# Mutating a nanobody against ribosomal protein S24e

A surface rich in charged side chains is hard to grip. Lysine, aspartate and glutamate are already well served by water, so a binder must replace the interactions it displaces while making use of whatever exposed backbone and nonpolar surface it can reach. This is the problem posed by a site on 30S ribosomal protein S24e from Candidatus Pacearchaeota, and the binder here is a nanobody (VHH). All structures and binding outcomes below are computed, not measured.

Target sequence: MKIQKDFKNDLLGRREIEGFMEHTENPGKEGAKKAVVDFLKVDGNLVVIKRVVGNFGSNVFYVEAYVYDNEDAMKKVEPKPKEKKK

Starting nanobody: QVQLVESGGGLVQAGDSLRLSCAASGRSFDLSNMGWFRQALGKEREFVAVITSSGKDKYYTDSVKGRFTISRDNAKNTVYLQMNSLKPEDTAVYYCARVLYITDNPAEWNSPDNYWGQGTQVTVSS

Predicted complex (target, then binder):
């Protein structure tokens, strides 16, 4: 895995990661999470995969991920299914 | 919230073996890095062994390499420390931890932000 961007967002308590990984087929969000966790050696419960994008016929996939400082930071920011009000 | 419960400590003689267990509750264990740390009387808590969430990478402090083995069973939410050829210098309270970050500097792995167990006493007599 090769990191292109590793931006520390102190306001939101997270690292914003953009990078590339080699894979024989689309790794999906689960495969991308494994790659990020293995490469950065962070707790996978703090990792959110935002995008995984590949080109036709390429073994190289673009990955966008957030790595939160803690679960409280993640809970404040990540979508919740039942926060809609009437 | 997250609870970590150590067991398997006790009093043994030099040269003996012990196996410590740590049962985790309250969240996805299979995504967490886990570790064992120890604190001897009058000393700071120190890193002993760390295992990545996948179990693929294992790290040991120099004084235990070749004698201690860290392992995990994700189906049982349990991490183990097999301690062989115990020495009096291994006497300490042993703590299980959920290690949030494995950095290039092992001193940072002993973070107050980790989730810590209550500890189990290991005493090795000569």
């Amino acid at each position: 895995m090769k990191i292109q961007k590793d931006f520390k967002n102190d306001l939101l308590g997270r690292r914003e990661i953009e990078g590339f990984m080699e894979h024989t087929e689309n790794p999906g969000k689960e495969g991308a999470k494994k790659a990020v966790v293995d490469f950065l050696k962070v707790d996978g419960n703090l990792v959110v995969i935002k995008r995984v994008v590949g080109n036709f016929g390429s073994n190289v996939f673009y990955v966008e991920a957030y790595v939160y400082d803690n679960e409280d930071a993640m809970k404040k920011v990540e979508p919740k299914p039942k926060e809609k009000k009437k | 919230q997250v609870q970590l419960v150590e067991s398997g400590g006790g009093l043994v003689q030099a040269g003996d073996s012990l196996r410590l267990s740590c049962a985790a509750s309250g969240r996805s264990f299979d995504l967490s890095n886990m570790g064992w740390f120890r604190q001897a009387l009058g000393k700071e808590r120190e890193f002993v062994a760390v295992i990545t969430s996948s179990g693929k990478d294992k790290y040991y402090t120099d004084s235990v390499k070749g004698r201690f083995t860290i392992s995990r069973d994700n189906a049982k939410n349990t991490v183990y420390l097999q301690m062989n050829s115990l020495k009096p210098e291994d006497t300490a309270v042993y703590y299980c931890a959920r290690v949030l970050y494995i950095t290039d500097n092992p001193a940072e792995w002993n973070s107050p932000d980790n989730y810590w167990g209550q500890g189990t006493q290991v005493t090795v007599s000569s």

Numbering is sequential along each chain and follows no antibody scheme.

In the starting model, the binder's L31 in CDR1 and L100 and I102 in CDR3 form backbone-to-backbone hydrogen bonds with target G44, D43 and K41, respectively. Salt bridges join binder D57 to target K41, binder R27 to target E71, and binder R98 to target D43 and E71. Each trial mutates the best design so far, called the baseline, and is compared with it.

## Trial 1: Y101→R

In summary, Y101→R is a large predicted improvement. In CDR3, the tyrosine rests against target V42 and hydrogen-bonds to the backbone of target Y68, whereas arginine bonds to the backbone of target D69. A flexible, positive side chain may suit this acidic neighborhood, but the exchange of contacts does not by itself explain so large a gain. R101 joins the baseline.

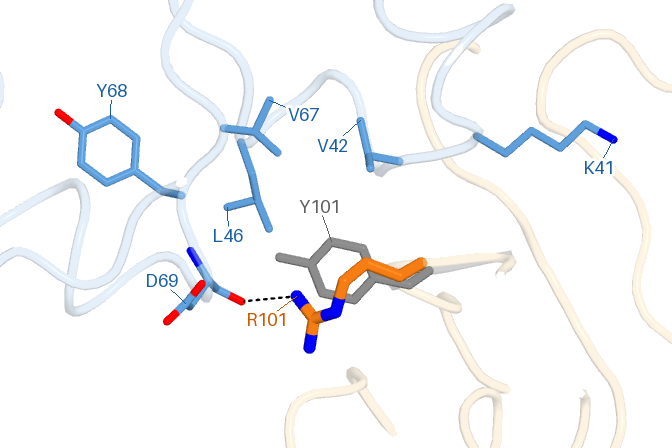
Y101→R near target V42, Y68 and D69, with the old side chain in gray, the new one in orange and target residues in blue. In every panel, a dashed line is a polar contact in that particular model; the discussion ignores those that don't recur across predictions.

## Trial 2: L31→G

With L31→G in place, the binder is predicted to fall far short of the baseline. The leucine lies against target G44 and shares a backbone hydrogen bond with it, but the glycine variant has no reliable modelled pose. Removing the side chain probably costs packing and loosens CDR1. L31 stays.

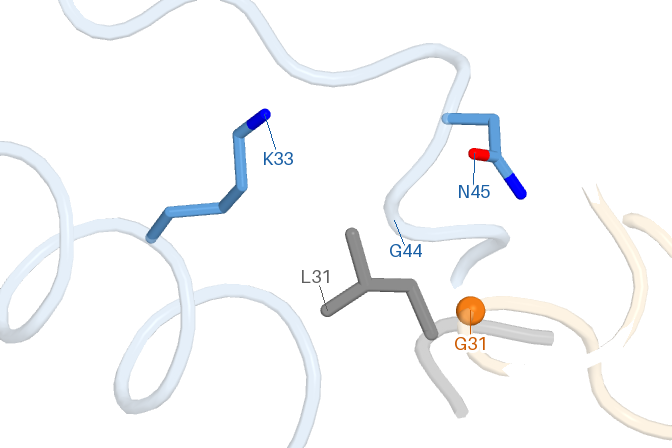
L31→G beside target K33, G44 and N45.

## Trial 3: L100→W

For L100→W, predicted binding deteriorates sharply. The leucine nestles against target D43 and L46 while its backbone bonds to D43. With tryptophan, the binder cannot be placed with confidence, which suggests that the double ring is too bulky for this part of the CDR3 interface. The mutation is dropped.

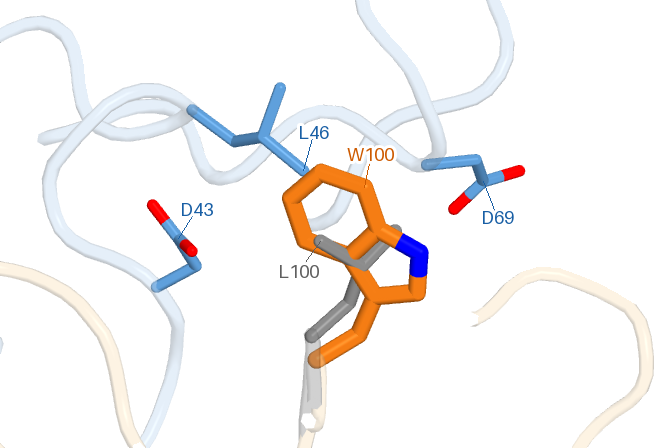
L100→W with target D43, L46 and D69.

## Trial 4: S111→N

Introducing S111→N is expected to raise binding to the target. Neither serine nor asparagine makes a lasting target contact from this CDR3 position, so the contacts do not explain the gain, although an effect on loop shape is possible. N111 is carried forward alongside R101.

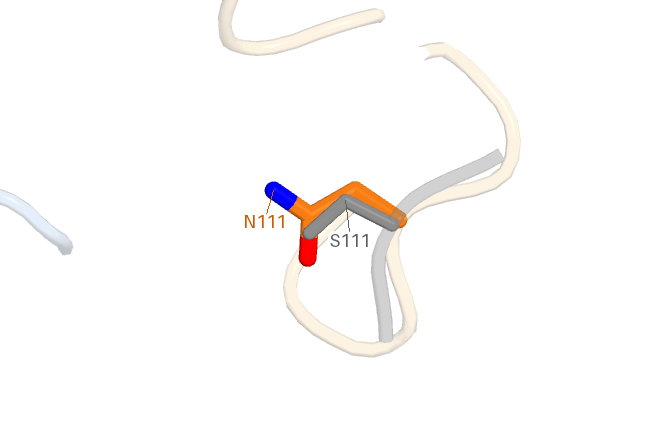
S111→N, with no target residue near enough to draw.

## Trial 5: Y115→D

After Y115→D, the binder is predicted to bind about as before. This CDR3 tyrosine leans on target E71 and hydrogen-bonds to it, while the shorter, negative aspartate finds no consistent partner. The lost interaction apparently adds little in this baseline, which keeps Y115.

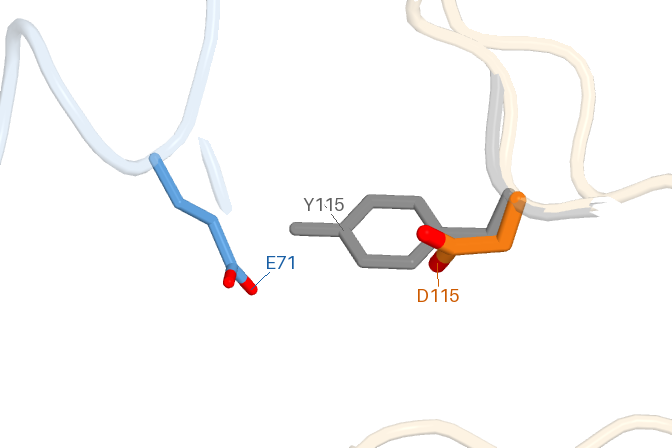
Y115→D and target E71.

## Trial 6: L100→V

The computed verdict on L100→V is neutral. Valine gives up leucine's packing against target D43 but preserves the backbone bond to it and the contact with target L46. A smaller aliphatic side chain seems sufficient where tryptophan was not tolerated. The baseline retains L100.

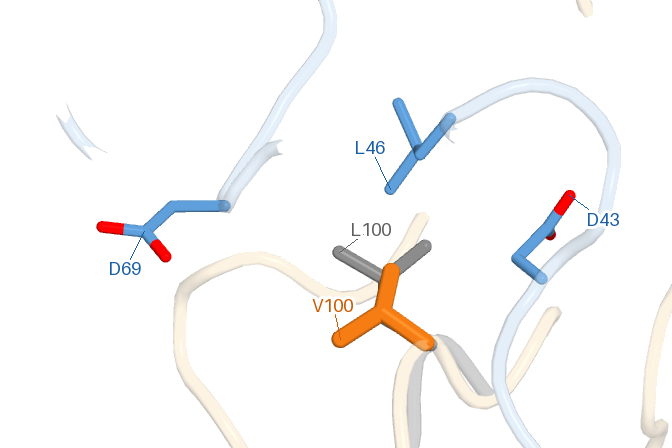
L100→V beside target D43, L46 and D69.

## Trial 7: R98→K

R98→K amounts to a neutral change in predicted binding. In CDR3, arginine presses against target D43 and forms a salt bridge with it, whereas lysine only grazes target D43 and N45. Either nearby positive charge is enough, or the bridge barely repays the cost of shedding water. R98 remains.

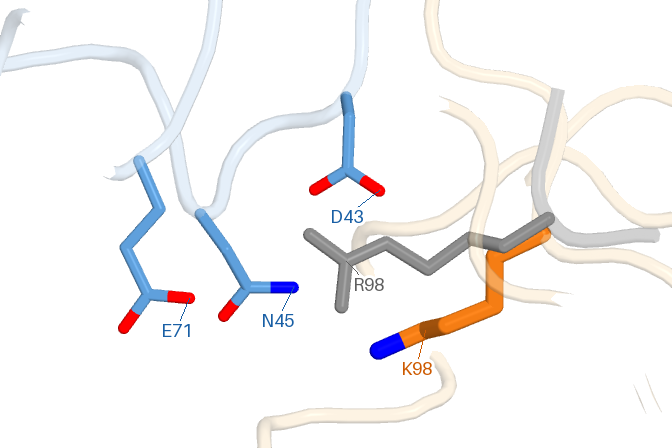
R98→K with target D43, N45 and E71.

## Trial 8: S32→A

With S32→A in place, the binder is predicted to outperform the baseline. The CDR1 serine hydrogen-bonds to target D43 and N45, and alanine merely brushes D43. Elsewhere, however, binder L31 gains contact with target V37, and binder R98 and Y115 both gain hydrogen bonds to target N45.

Removing the hydroxyl may let the interface settle differently and free N45 for other partners, so a mutation is worth examining beyond its own contacts. A32 joins R101 and N111 in the baseline.

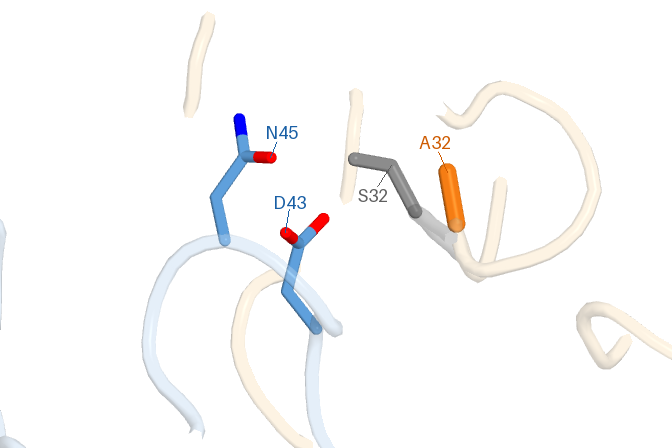
S32→A beside target D43 and N45.

## Trial 9: A32→Y

With A32→Y, modelled binding deteriorates greatly. Tyrosine makes fuller contact with target D43 than alanine does, and binder D30 gains a salt bridge to target K34. In exchange, binder L31 loses its packing against target G44, and binder R98 loses both its packing against target D43 and its bond to target N45. The ring probably crowds its neighbors out of position. A32 stays.

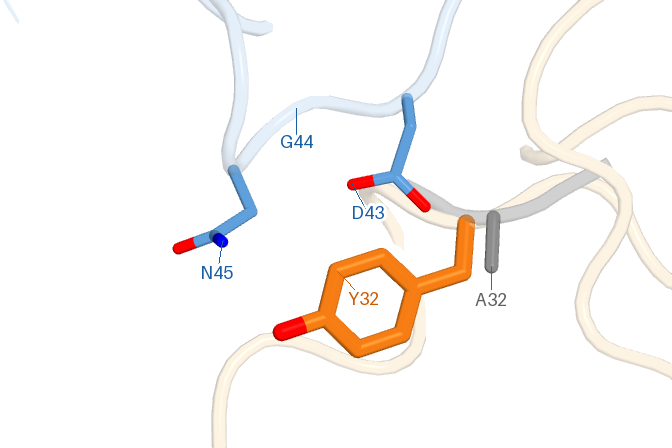
A32→Y with target D43, G44 and N45.

## Trial 10: L31→Y

Introducing L31→Y is expected to lower binding substantially. Leucine now touches target K33, K34, V37 and G44. Tyrosine keeps K33, G44 and the backbone bond but loses K34 and V37. Binder R98 also stops packing against target D43, and binder Y115 loses its bond to target N45.

Together with the glycine result, this suggests that leucine's branched shape fits the target helix, where valine and the hydrocarbon stems of lysines offer nonpolar surface. L31 is retained.

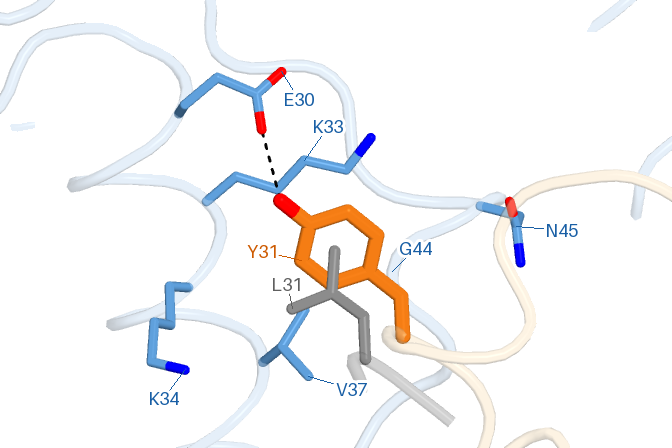
L31→Y near target K33, K34, V37 and G44.

## Trial 11: N33→D

After N33→D, the binder is predicted to bind far more loosely. This CDR1 asparagine hydrogen-bonds to the backbone of target K41, and the aspartate variant yields no dependable pose. Aspartate is similar in size but lacks the amide's hydrogen-bond donor, and it brings negative charge near target D43. Either difference could be responsible. The baseline keeps N33.

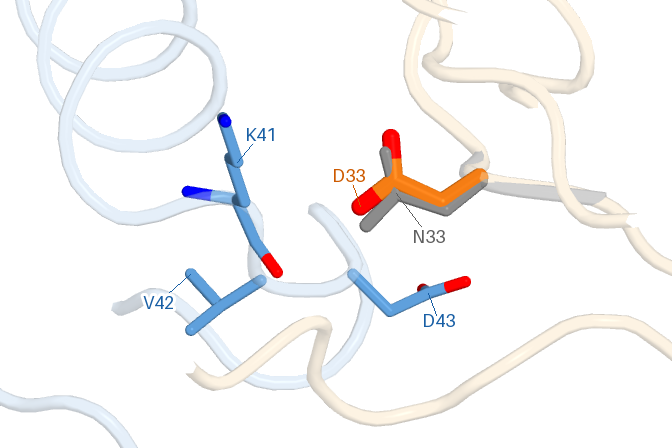
N33→D laid onto the earlier design's pose, with target K41, V42 and D43.

## Trial 12: I102→E

The computed verdict on I102→E is a large loss. Isoleucine lies along target K41 and pairs with its backbone, but with glutamate no convincing complex emerges. A nearby lysine does not guarantee a useful salt bridge: this position probably meets its hydrocarbon stem, where a carboxylate would be costly to bury. I102 stays.

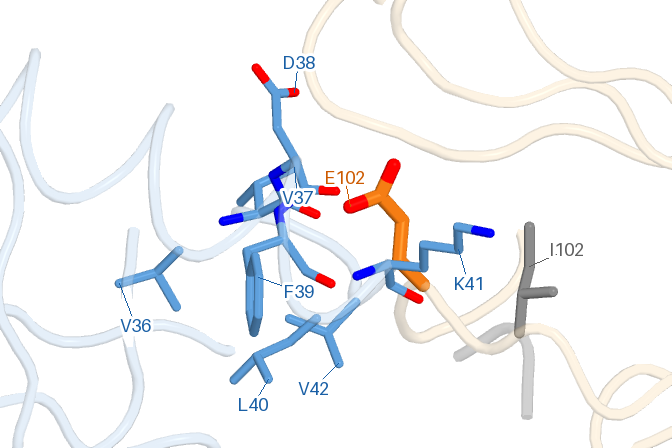
I102→E laid onto the earlier design's pose, near target V37, D38, L40 and K41.

## Trial 13: S53→A

S53→A comes out as a neutral change in the predictions. Both serine and alanine only skim target V37 and D38 from CDR2, so the hydroxyl appears to contribute little. The baseline is unchanged.

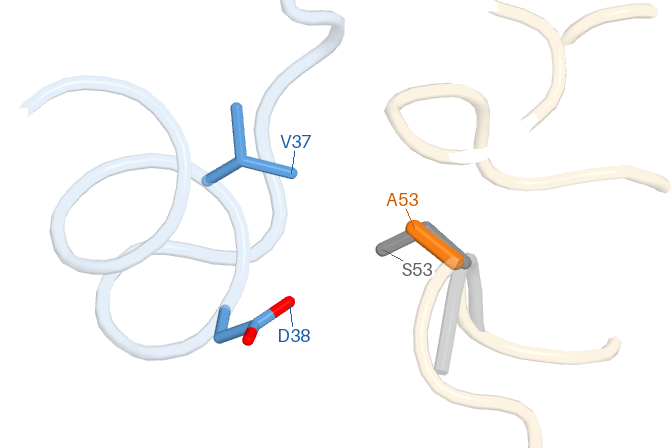
S53→A beside target V37 and D38.

## Trial 14: Y59→I

With Y59→I in place, the binder is predicted to roughly match the baseline. The CDR2 tyrosine hydrogen-bonds to target K41, while isoleucine has no persistent target contact. The bond may be dispensable because that lysine has other partners, including binder D57. The mutation is not carried forward.

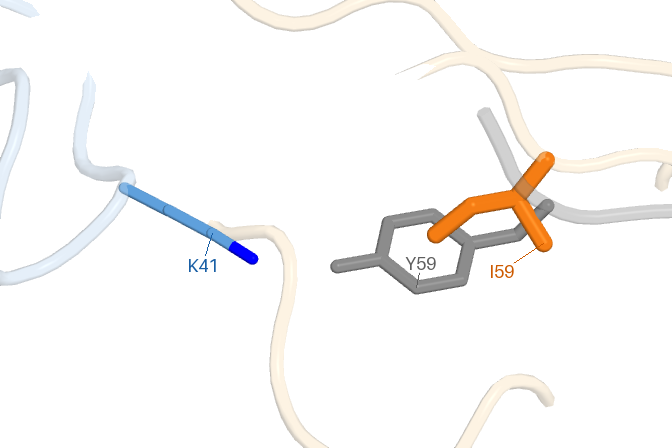
Y59→I and target K41.

## Trial 15: Y59→L

For Y59→L, predicted binding holds steady. Leucine likewise gives up the bond to target K41 without forming a stable replacement. Agreement between two differently branched side chains strengthens the inference that this bond matters little. Y59 remains.

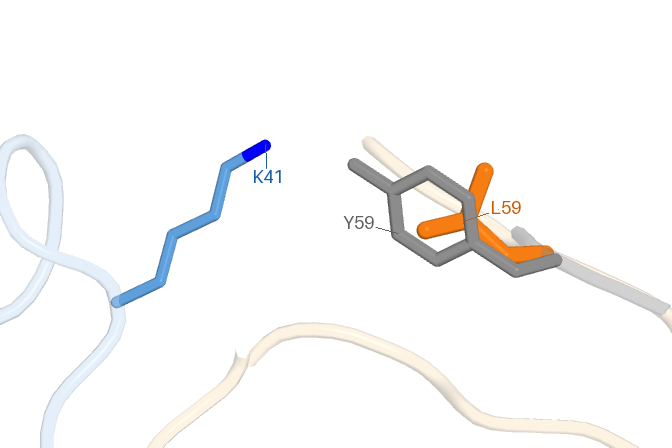
Y59→L and target K41.

## Trial 16: R101→F

Introducing R101→F is expected to leave binding about intact. Arginine lies against target D69 and bonds to its backbone. Phenylalanine loses that bond but spreads across target V42, L46 and D69, while binder D113 loses its bond to target N70.

Nonpolar packing may offset the lost hydrogen bonds, so positive charge seems unnecessary here. The contacts leave unclear why phenylalanine matches arginine when the similar tyrosine fared far worse, though that comparison came in an earlier design. R101 is kept.

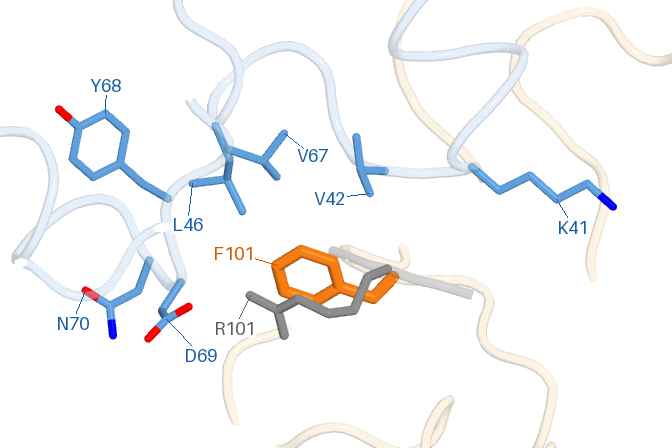
R101→F near target V42, L46, D69 and N70.

## Trial 17: L100→I

After L100→I, the binder is predicted to bind much as before. Isoleucine reproduces leucine's backbone bond to target D43 and its packing against target D43 and L46. As with valine, a modest aliphatic side chain appears to fit wherever it branches. L100 stays.

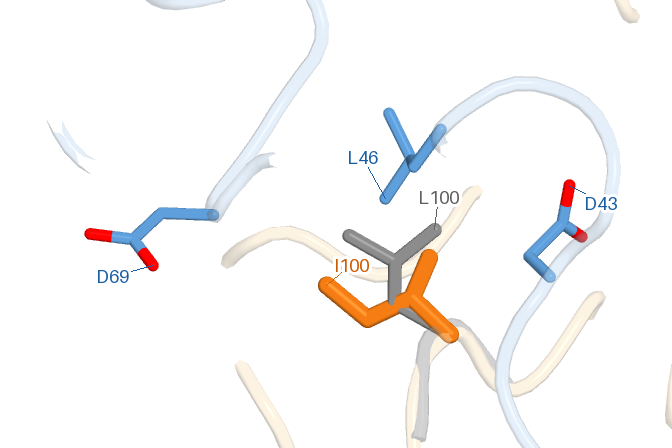
L100→I with target D43, L46 and D69.

## Trial 18: R101→I

The computed verdict on R101→I is a heavy loss. Isoleucine touches target V42 but gives up arginine's packing and hydrogen bond with target D69, and binder Y115 loses its bond to target N45. Arginine and phenylalanine both contact D69, whereas isoleucine and the original tyrosine do not, so engaging that residue may be what distinguishes them. The baseline keeps R101.

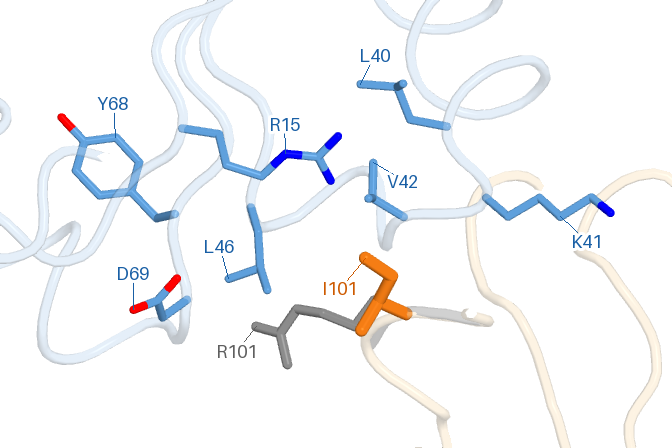
R101→I near target V42, L46, Y68 and D69.

## The final design

The best design overall carries S32→A, Y101→R and S111→N. It is predicted to bind far better than the starting nanobody, and its interface is modelled with confidence.

Final sequence: QVQLVESGGGLVQAGDSLRLSCAASGRSFDLANMGWFRQALGKEREFVAVITSSGKDKYYTDSVKGRFTISRDNAKNTVYLQMNSLKPEDTAVYYCARVLRITDNPAEWNNPDNYWGQGTQVTVSS

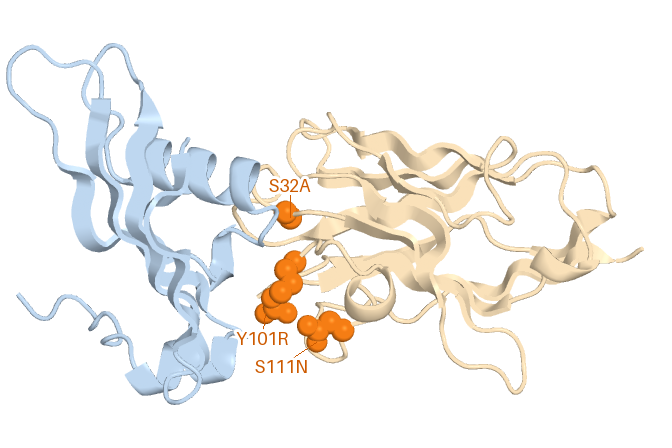
The whole final complex, with the target in pale blue, the binder in pale orange and the side chains that differ from the start as orange spheres.

## What this target wants from a binder

The predictions favor a binder that grips the target backbone from K41 to G44 and surrounds those hydrogen bonds with well-fitted nonpolar side chains. Binder positions 31, 33, 100 and 102 carry this core. Among the residues tried, they favor leucine at 31 against the target helix, asparagine's neutral amide at 33, leucine, isoleucine or valine at 100 against target L46, and isoleucine at 102 along target K41.

Beside the core, the predictions favor a small alanine at binder position 32 and a side chain at 101 that engages target D69, either arginine or phenylalanine. Asparagine at binder position 111 helps for reasons the contacts do not reveal. Binder positions 53, 59, 98 and 115 tolerate the individual mutations tried, although the last two were tested before they gained bonds to target N45.

The changes to avoid in the binder, according to the predictions, are bulky aromatic rings at 31, 32 and 100, glycine at 31, acidic side chains at 33 and 102, and isoleucine or tyrosine at 101. Charged as this surface is, predicted binding seems to depend more on the fit around its backbone than on adding polar contacts at the edges.